Target: 6-pyruvoyl tetrahydropterin synthase family protein from a Thermoplasmatota archaeon, possibly one domain of it: MNSIRLELDGWEKSITFSACHILPGHEKCGRMHGHNYAIHLRIEGEPKGKGVVYDFVPIKTKLKEIAERFDHGVLIPAGSENVNIKEDEVLFEIEEDRYIFPKTDSIIMDLERTTAEYLAKYILEKIIEEMRFPDNIKAVEIGVDESRGQGAWARRELDE

Starting nanobody, numbered sequentially like the target: QVQLVESGGRLVQTGGSLRLSCAASGDLSLVVLFGWFRQAPGKEREFVAAILRITGKPYYADSVAGRFTISRDNAKNTVALQMNSLKPEDTAIYYCAAGPQVGRNNEYQYWGQGTQVTVSS

Structure prediction before any mutation:
Amino acid sequence: MNSIRLELDGWEKSITFSACHILPGHEKCGRMHGHNYAIHLRIEGEPKGKGVVYDFVPIKTKLKEIAERFDHGVLIPAGSENVNIKEDEVLFEIEEDRYIFPKTDSIIMDLERTTAEYLAKYILEKIIEEMRFPDNIKAVEIGVDESRGQGAWARRELDE
Amino acid sequence: QVQLVESGGRLVQTGGSLRLSCAASGDLSLVVLFGWFRQAPGKEREFVAAILRITGKPYYADSVAGRFTISRDNAKNTVALQMNSLKPEDTAIYYCAAGPQVGRNNEYQYWGQGTQVTVSS
């Protein structure tokens, strides 16, 4: 049977956040810089019940909560060898440069890099862990834009 | 809700080894870090080691670096602390802890009841 794709556009639905980060090993992105990000959602499945594929309200609320947690923060890839988390601060060392951030400004993320690709996967895994998807849902995708028109997507096929 | 149960604390001699275990249950999606802390009589609770839930990167206090190893078993939802070259100064109640959610505050929200480790001279 034909699947239907549902979409939430993060720019249009204000699922956005402003944050900064550093990407070690990149020429320009290896310096501290920031973006306005958006989080997008796609859900693929078959209609059930009253012709509805999936109720957006719980997942939209969850994505807005995630965006708010990241907003006005420094994205910290805690899995990176460049990062050391101290009692009151986070140290991020790249070659000869040392960046020291207050813990209260730091968004501690259990991942190795904060590229759009890694952020999309990270958010997707959080959604899969925290949300329930009925068996009519075949796939879930999370998109992360670093600016309008530029981003990455991660996809999970659901088994049952 | 996250529940943590420690085990493995006992009396050992100086220079000996001991392995602590922490069984975690409940909604583990709430957890970014698992940690071990310890508290000796008359002292404040102090950080010992932590491990990221997903990537598995460990962090250690300077006082235990090179002697202790934190690890996790994703299949069993357990976090272990291998303690080698034990010293009398390592005597304490050891607590397993879990937190924080993705977000700004990195405080540990969930704690076990503790397991006693005693290192004799």
């Amino acid at each position: 049977m034909n699947s239907i794709r549902l979409e939430l556009d993060g720019w249009e639905k204000s699922i956005t956040f402003s944050a900064c980060h550093i990407l070690p090993g990149h020429e320009k992105c290896g310096r501290m810089h920031g973006h306005n990000y958006a989080i997008h959602l796609r859900i693929e499945g078959e209609p059930k019940g009253k012709g509805v594929v999936y109720d957006f309200v719980p997942i939209k609320t969850k994505l807005k909560e995630i965006a708010e947690r990241f907003d006005h923060g420094v994205l910290i890839p805690a899995g990176s060898e460049n990062v050391n988390i101290k009692e009151d601060e986070v140290l991020f060392e790249i070659e000869e440069d040392r960046y020291i951030f207050p813990k209260t400004d730091s968004i501690i993320m259990d991942l190795e890099r904060t590229t759009a690709e890694y952020l999309a996967k990270y958010i997707l895994e959080k959604i899969i862990e925290e949300m329930r998807f009925p068996d009519n849902i075949k796939a879930v995708e999370i998109g992360v834009d670093e600016s309008r028109g530029q981003g990455a997507w991660a996809r999970r096929e659901l088994d049952e | 809700q996250v529940q943590l149960v420690e085990s493995g604390g006992r009396l050992v001699q100086t220079g000996g080894s001991l392995r602590l275990s922490c069984a975690a249950s409940g909604d583990l999606s709430l957890v970014v870090l698992f940690g071990w802390f310890r508290q000796a009589p008359g002292k404040e609770r102090e950080f010992v080691a932590a491990i990221l839930r997903i990537t598995g990167k460990p962090y250690y206090a300077d006082s235990v670096a090179g002697r202790f190893t934190i690890s996790r078993d994703n299949a069993k939802n357990t976090v272990a602390l291998q303690m080698n070259s034990l010293k009398p100064e390592d005597t304490a109640i050891y607590y397993c802890a879990a937190g924080p959610q993705v977000g700004r505050n990195n405080e540990y929200q969930y704690w076990g009841q503790g397991t006693q480790v005693t290192v004799s001279s």

All structures and binding effects here are predictions, not measurements, and may be mistaken.

## Trial 1

Problem: Binder S29 rests against target E129. In CDR2, K57 hydrogen-bonds to the backbone of target S80 and V83, while Y59 bonds to that of A78 and lies against N84 and I85. What do S29N, K57M and Y59M do?

Solution: They underperform badly in silico, so the starting design remains the reference. No reliable pose emerges. Methionine cannot replace either side chain's hydrogen bonds, a possible cause, though the three effects cannot be separated.

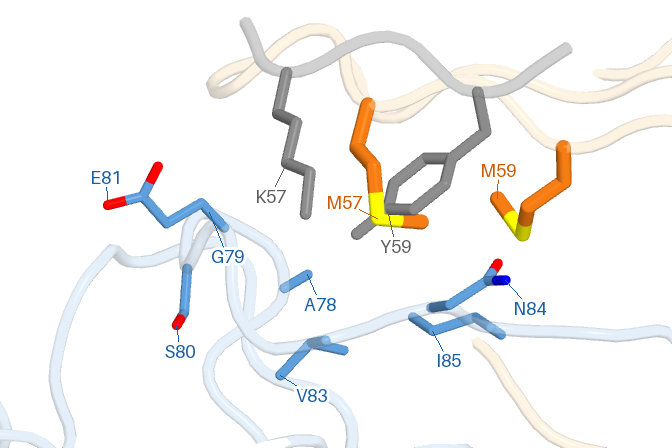
K57M and Y59M near target A78, S80, V83 and I85, with old side chains gray, new ones orange and target residues blue. In every panel, a dashed line is a polar contact in that particular model; the description keeps to bonds found in a majority of the models.

## Trial 2

Problem: Binder I54, in CDR2, leans on target D110 and hydrogen-bonds to it through its own backbone. How does I54R fare?

Solution: It is predicted to be harmless but no better, and is not kept. Arginine preserves both contacts without forming a salt bridge, which may explain why the added charge earns nothing.

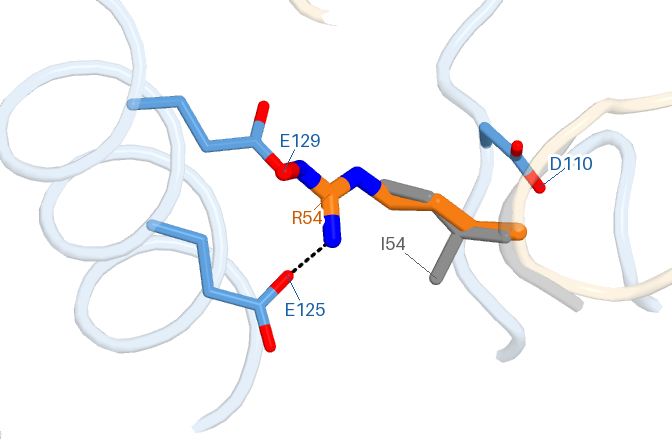
I54R with target D110, E125 and E129.

## Trial 3

Problem: Binder V32 grazes target I108 and D110, L52 rests on A78 and D110, and G103 brushes R69 and the S106–I108 strand. What follows from V32I, L52Y and G103I?

Solution: The variant performs about like the reference in silico, and is set aside. Y52 additionally reaches target I85 and I108, I103 meets R69, and I32 stays marginal. There seems to be room for bulk, without a net reward.

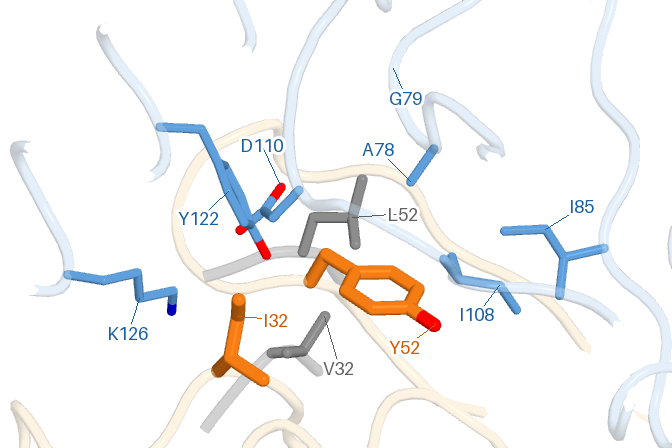
L52Y and V32I near target A78, I85, I108 and D110.

## Trial 4

Problem: Binder R53 forms a salt bridge with target E129, close to the like-charged K126. Both R53 and I54 bond to target D110 through their backbones. What happens with R53Y and I54M?

Solution: The pair is predicted to be harmful and is dropped. The backbone bonds survive, and M54 packs as isoleucine did. Neutral tyrosine gives up the salt bridge, the likeliest cost.

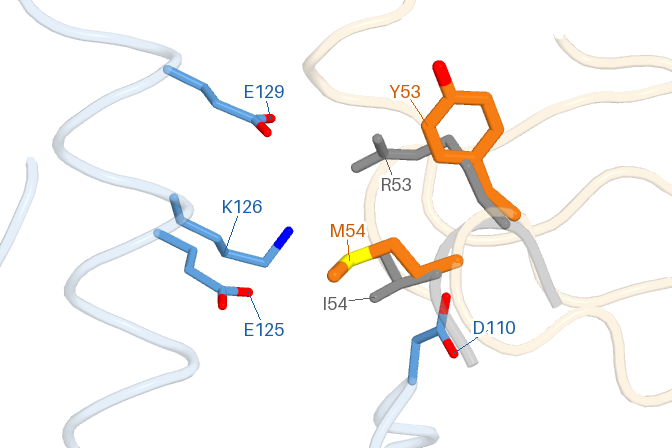
I54M and R53Y with target D110, K126 and E129.

## Trial 5

Problem: Binder L52 sits against target A78 and D110. In CDR3, V102 touches target F70 and Y122, and N106 touches K103. How do L52G, V102P and N106D compare?

Solution: They underperform the reference in silico and are discarded. The binder has no dependable placement. Glycine removes a packing side chain and proline constrains the loop, but no single mutation can be blamed.

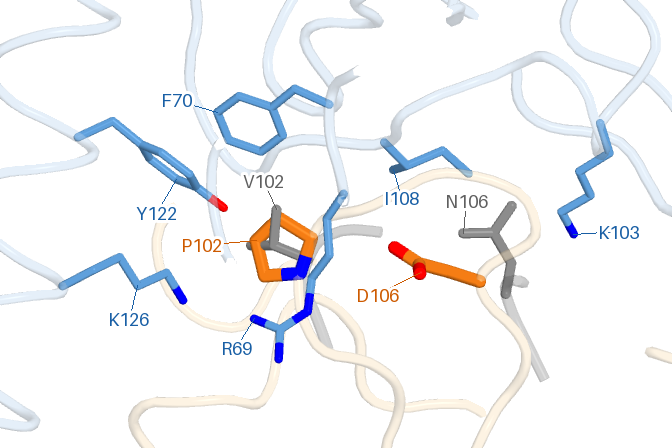
V102P and N106D near target F70, K103 and Y122.

## Trial 6

Problem: Binder Y59 covers target N84 and I85 and hydrogen-bonds to the A78 backbone. What is the effect of Y59G alone?

Solution: The prediction is that it is harmful, so tyrosine stays. Glycine makes no lasting contact, suggesting that the ring, its hydroxyl or both help hold this patch.

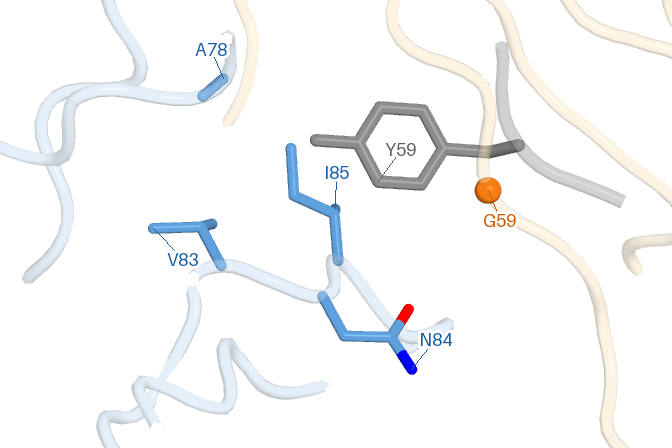
Y59G beside target A78, N84 and I85.

## Trial 7

Problem: Binder I54 lies against target D110, while R104 in CDR3 only skims R69 and the K103–I107 stretch. What do I54D and R104N bring?

Solution: Together they outperform the starting design in silico and become the reference. D54 keeps the backbone bond, despite placing its negative charge near D110, and N104 just grazes R69. Elsewhere, binder V32 meets target I108, framework F47 meets E87, and framework D62 forms a salt bridge with K86. The benefit may come from this broader seating, since the local contacts do not explain it.

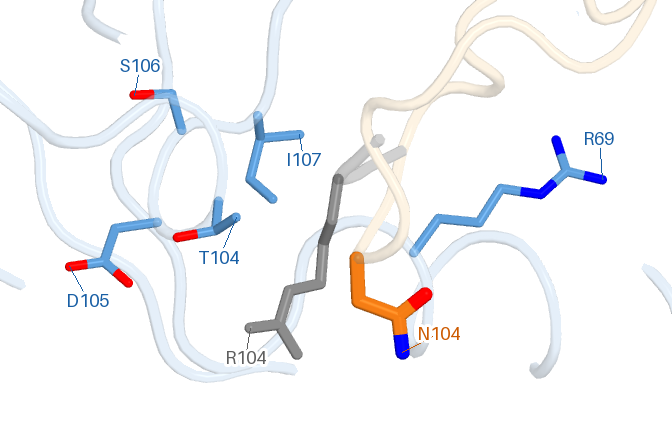
R104N with target R69, T104, D105 and I107.

## Trial 8

Problem: Binder L52 and Y59 both touch target A78, and K57 now hydrogen-bonds to the backbone of A78, S80 and V83. How do L52Y, K57R and Y59R fare?

Solution: This combination is predicted to be harmful and is not adopted. The pose shifts, adding contacts at binder T55 but losing those of S29, V32 and F47. R57 lacks lysine's hydrogen bonds, and R59 bonds to the target I85 backbone but sits near positive K103. Since L52Y was tolerated in trial 3, the arginines are the likelier culprits.

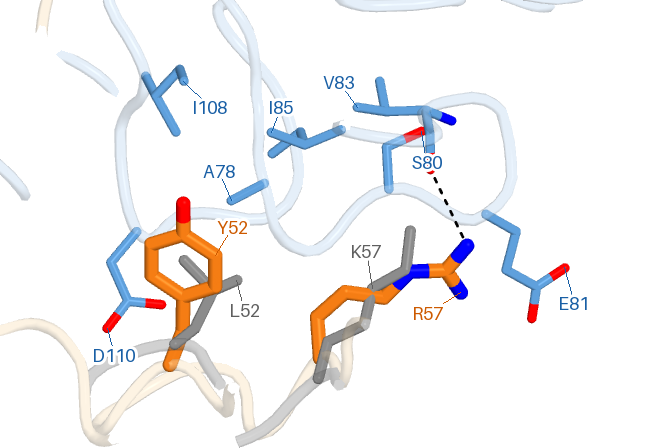
K57R and L52Y near target A78, S80, E81 and I85.

## Trial 9

Problem: Binder K57 rests on target G79 while bonding to the surrounding loop's backbone. What does K57Q do?

Solution: It underperforms by a wide margin in silico, and lysine is retained. No credible pose remains. Lysine's charged tip probably suits a cluster of backbone carbonyls in a way that glutamine's shorter, neutral side chain cannot.

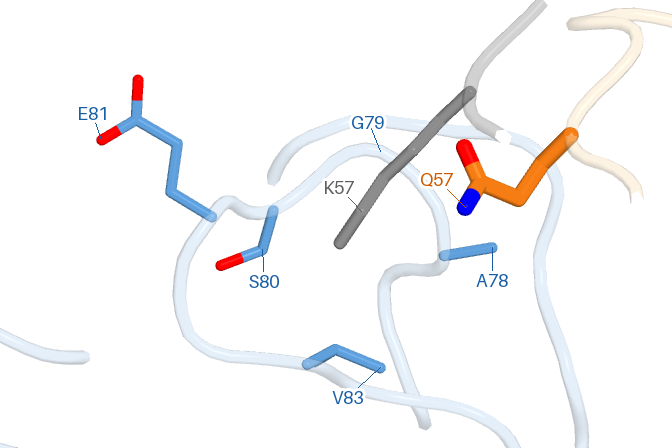
K57Q with target A78, G79, S80 and V83.

## Trial 10

Problem: Binder D54 bonds to target D110 through its backbone, and N106 now hydrogen-bonds to the backbone of target K103 and S106. What comes of D54F and N106W?

Solution: The two aromatics are predicted to be harmful and are left behind. F54 keeps the backbone bond, while W106 trades its hydrogen bonds for packing against target I85 and I108. The binder shifts and loses its S29, V32 and F47 contacts, perhaps to accommodate the bulk.

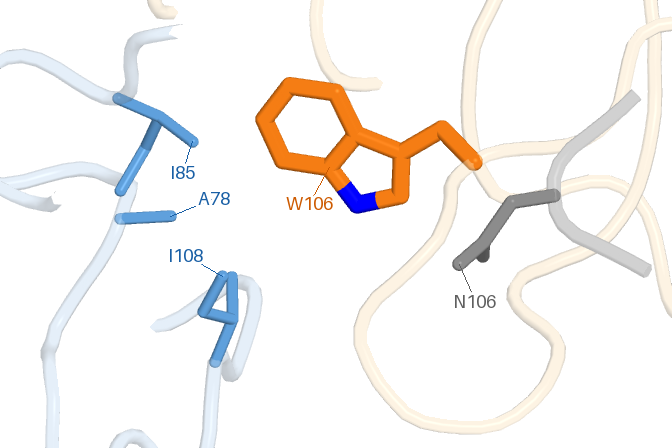
N106W near target A78, I85 and I108, with the old binder laid onto the new pose.

## Trial 11

Problem: Binder L52 contacts target A78 and D110, and R53 pairs with E129. What is the result of L52I and R53Y?

Solution: The variant underperforms severely in silico, leaving the reference unchanged. Its position on the target is uncertain. As in trial 4, removing the salt-bridging arginine is a plausible cause, although isoleucine's branching may contribute.

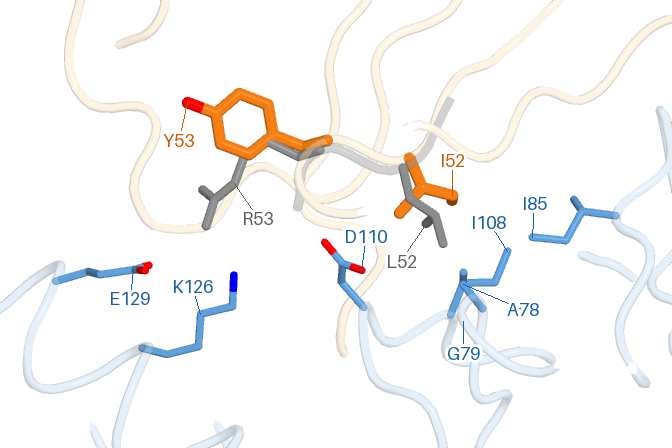
L52I and R53Y near target A78, D110, K126 and E129.

## Trial 12

Problem: Binder D54 bonds to target D110 through its backbone, with their two negative side chains close together. How does D54L compare?

Solution: Leucine is predicted to be harmful, so aspartate stays. L54 keeps the bond, packs against D110 and removes the like-charge pairing. This single mutation thus shows a preference for aspartate over leucine that the contacts do not explain.

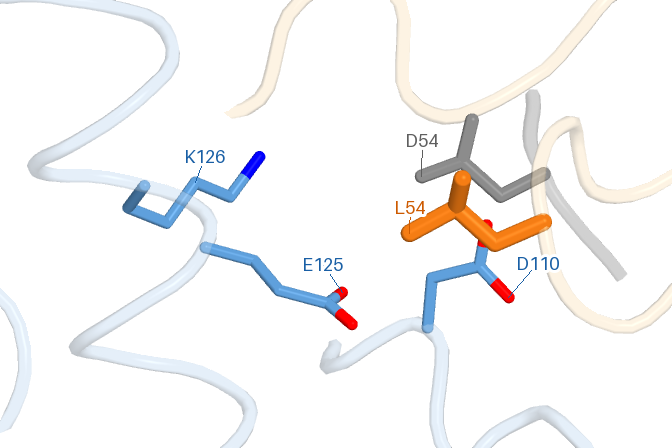
D54L with target D110, E125 and K126.

## Trial 13

Problem: Binder L30 in CDR1 brushes target R69 and E130, D54 adjoins D110, and N106 bonds to the K103 and S106 backbone. What do L30S, D54R and N106D do?

Solution: In silico they greatly underperform, and none is kept. R54 gains a salt bridge with target E112, but S30 and D106 make no stable contact, and binder V32 leaves I108. Arginine at 54 was harmless in trial 2, so the cost may lie in losing aspartate or in the other mutations.

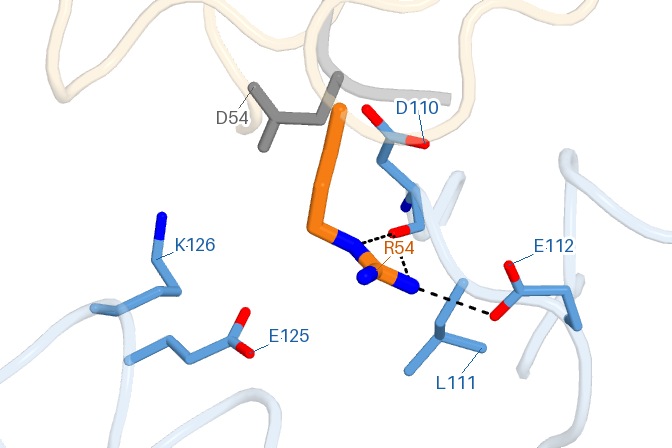
D54R with target D110, L111 and E112.

## Trial 14

Problem: Binder L52 touches target A78 and D110, T55 bonds to D110 through backbone and side chain, and N106 bonds to K103 and S106. What about L52V, T55I and N106Q?

Solution: The set is predicted to be harmless, with no gain, and is not carried forward. V52 keeps leucine's partners. I55 loses the hydroxyl bond but adds packing against target G79, L111 and E112, while Q106 disengages. Binder R53 also loses its bond to D110, and D62 its salt bridge. The extra packing may offset these losses.

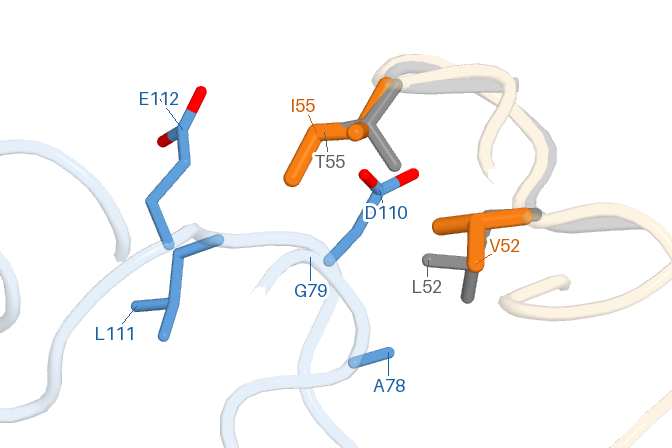
T55I and L52V near target A78, G79, D110 and L111.

## Trial 15

Problem: Binder L30 makes only glancing contact with target R69 and E130, and D54 sits beside D110. How do L30F and D54S perform?

Solution: They are predicted to be very harmful and are rejected. No trustworthy pose is available to show why. Either mutation could disturb the shape of its loop.

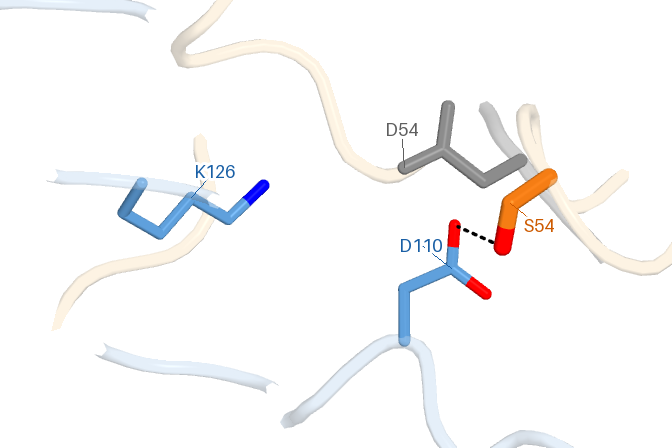
D54S with target D110 and K126.

## Trial 16

Problem: Binder G99, in CDR3, has no consistent contact with the target. What does G99M change?

Solution: It is predicted to be helpful and becomes part of the reference. Methionine only brushes target K103 and I108. However, binder Q101 gains hydrogen bonds to Y122 and the I108 backbone, and V32 meets D110, while the F47 and D62 contacts lapse. Replacing flexible glycine may help by positioning CDR3.

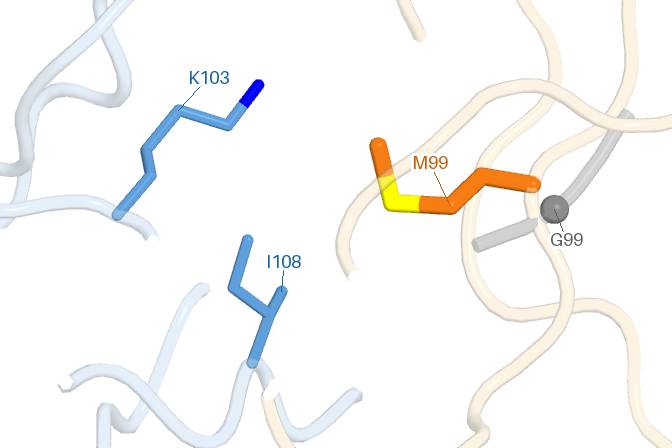
G99M with target K103 and I108.

## Trial 17

Problem: Binder R53 pairs with target E129, Y59 bonds to A78 and covers N84 and I85, and N106 bonds to K103 and S106. What follows from R53N, Y59V and N106I?

Solution: The variant falls far short, underperforming the reference in silico, and is abandoned. It has no convincing pose. Removing a charge, a ring and a hydrogen-bonding amide at once probably weakens several anchors.

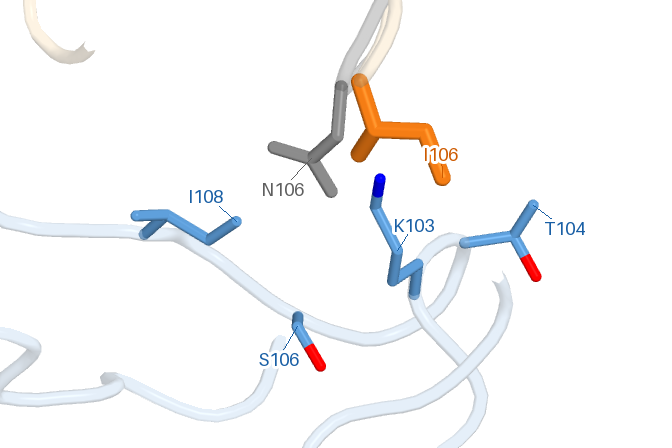
N106I near target K103, S106 and I108, with the variant laid onto the earlier design's pose.

## Trial 18

Problem: Binder Y59 bonds to target A78 and covers N84 and I85, V102 now makes no lasting contact, and N104 bonds to the T104 backbone. What do Y59F, V102T and N104R do?

Solution: They outperform the reference in silico and are kept. F59 packs against target A78, N84 and I85 without a hydroxyl, and T102 grazes R69. The restored R104 bonds to the H72 backbone and lies along G73, T104, D105 and I107. The binder's F47 and D62 contacts return. Arginine's reach may contribute, but none of these mutations is tested alone.

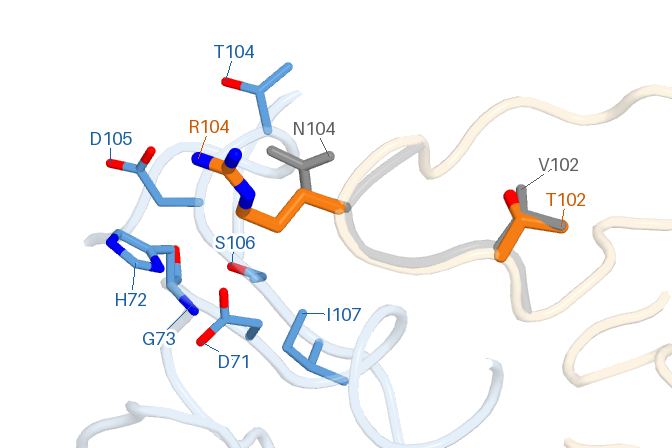
N104R and V102T near target H72, G73, T104 and D105.

## What the predictions favor

The best design comes from trial 18. It carries I54D, Y59F, G99M and V102T, with R104 back as it began, and far outperforms the start in silico, with a confidently modelled interface.

Final sequence: QVQLVESGGRLVQTGGSLRLSCAASGDLSLVVLFGWFRQAPGKEREFVAAILRDTGKPFYADSVAGRFTISRDNAKNTVALQMNSLKPEDTAIYYCAAMPQTGRNNEYQYWGQGTQVTVSS

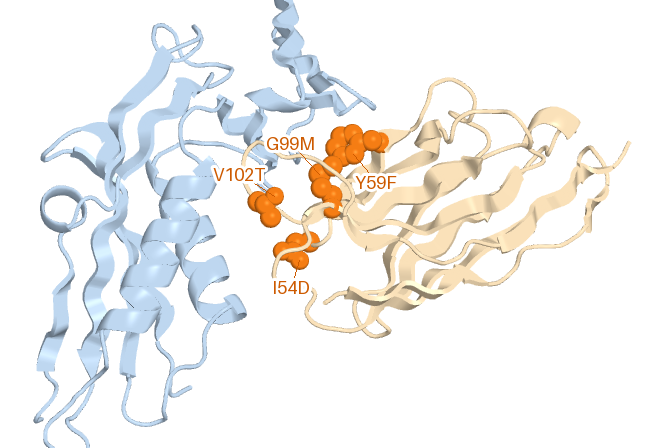
The whole final complex, with the target pale blue, the binder pale orange and side chains that differ from the start as orange spheres.

The predictions favor a CDR2 whose backbone at 53–55 grips target D110. Around it they favor arginine at 53 for target E129, lysine at 57 for the A78–V83 backbone, and an aromatic ring at 59 over N84 and I85. Aspartate is preferred to leucine at 54, despite the neighboring acid. Position 52 tolerates leucine, valine or tyrosine in some combinations.

In CDR3, they favor methionine over glycine at 99, with Q101 bonding to target I108 and Y122. The best design also has a long R104 reaching target H72 and an N106 amide facing the K103 and S106 backbone, though neither is tested in isolation.

The clearest things to avoid are replacing K57 and stripping the ring from 59. Every variant lacking R53 also underperforms in silico, always alongside other mutations. Added bulk or an extra salt bridge does not by itself guarantee better predicted binding.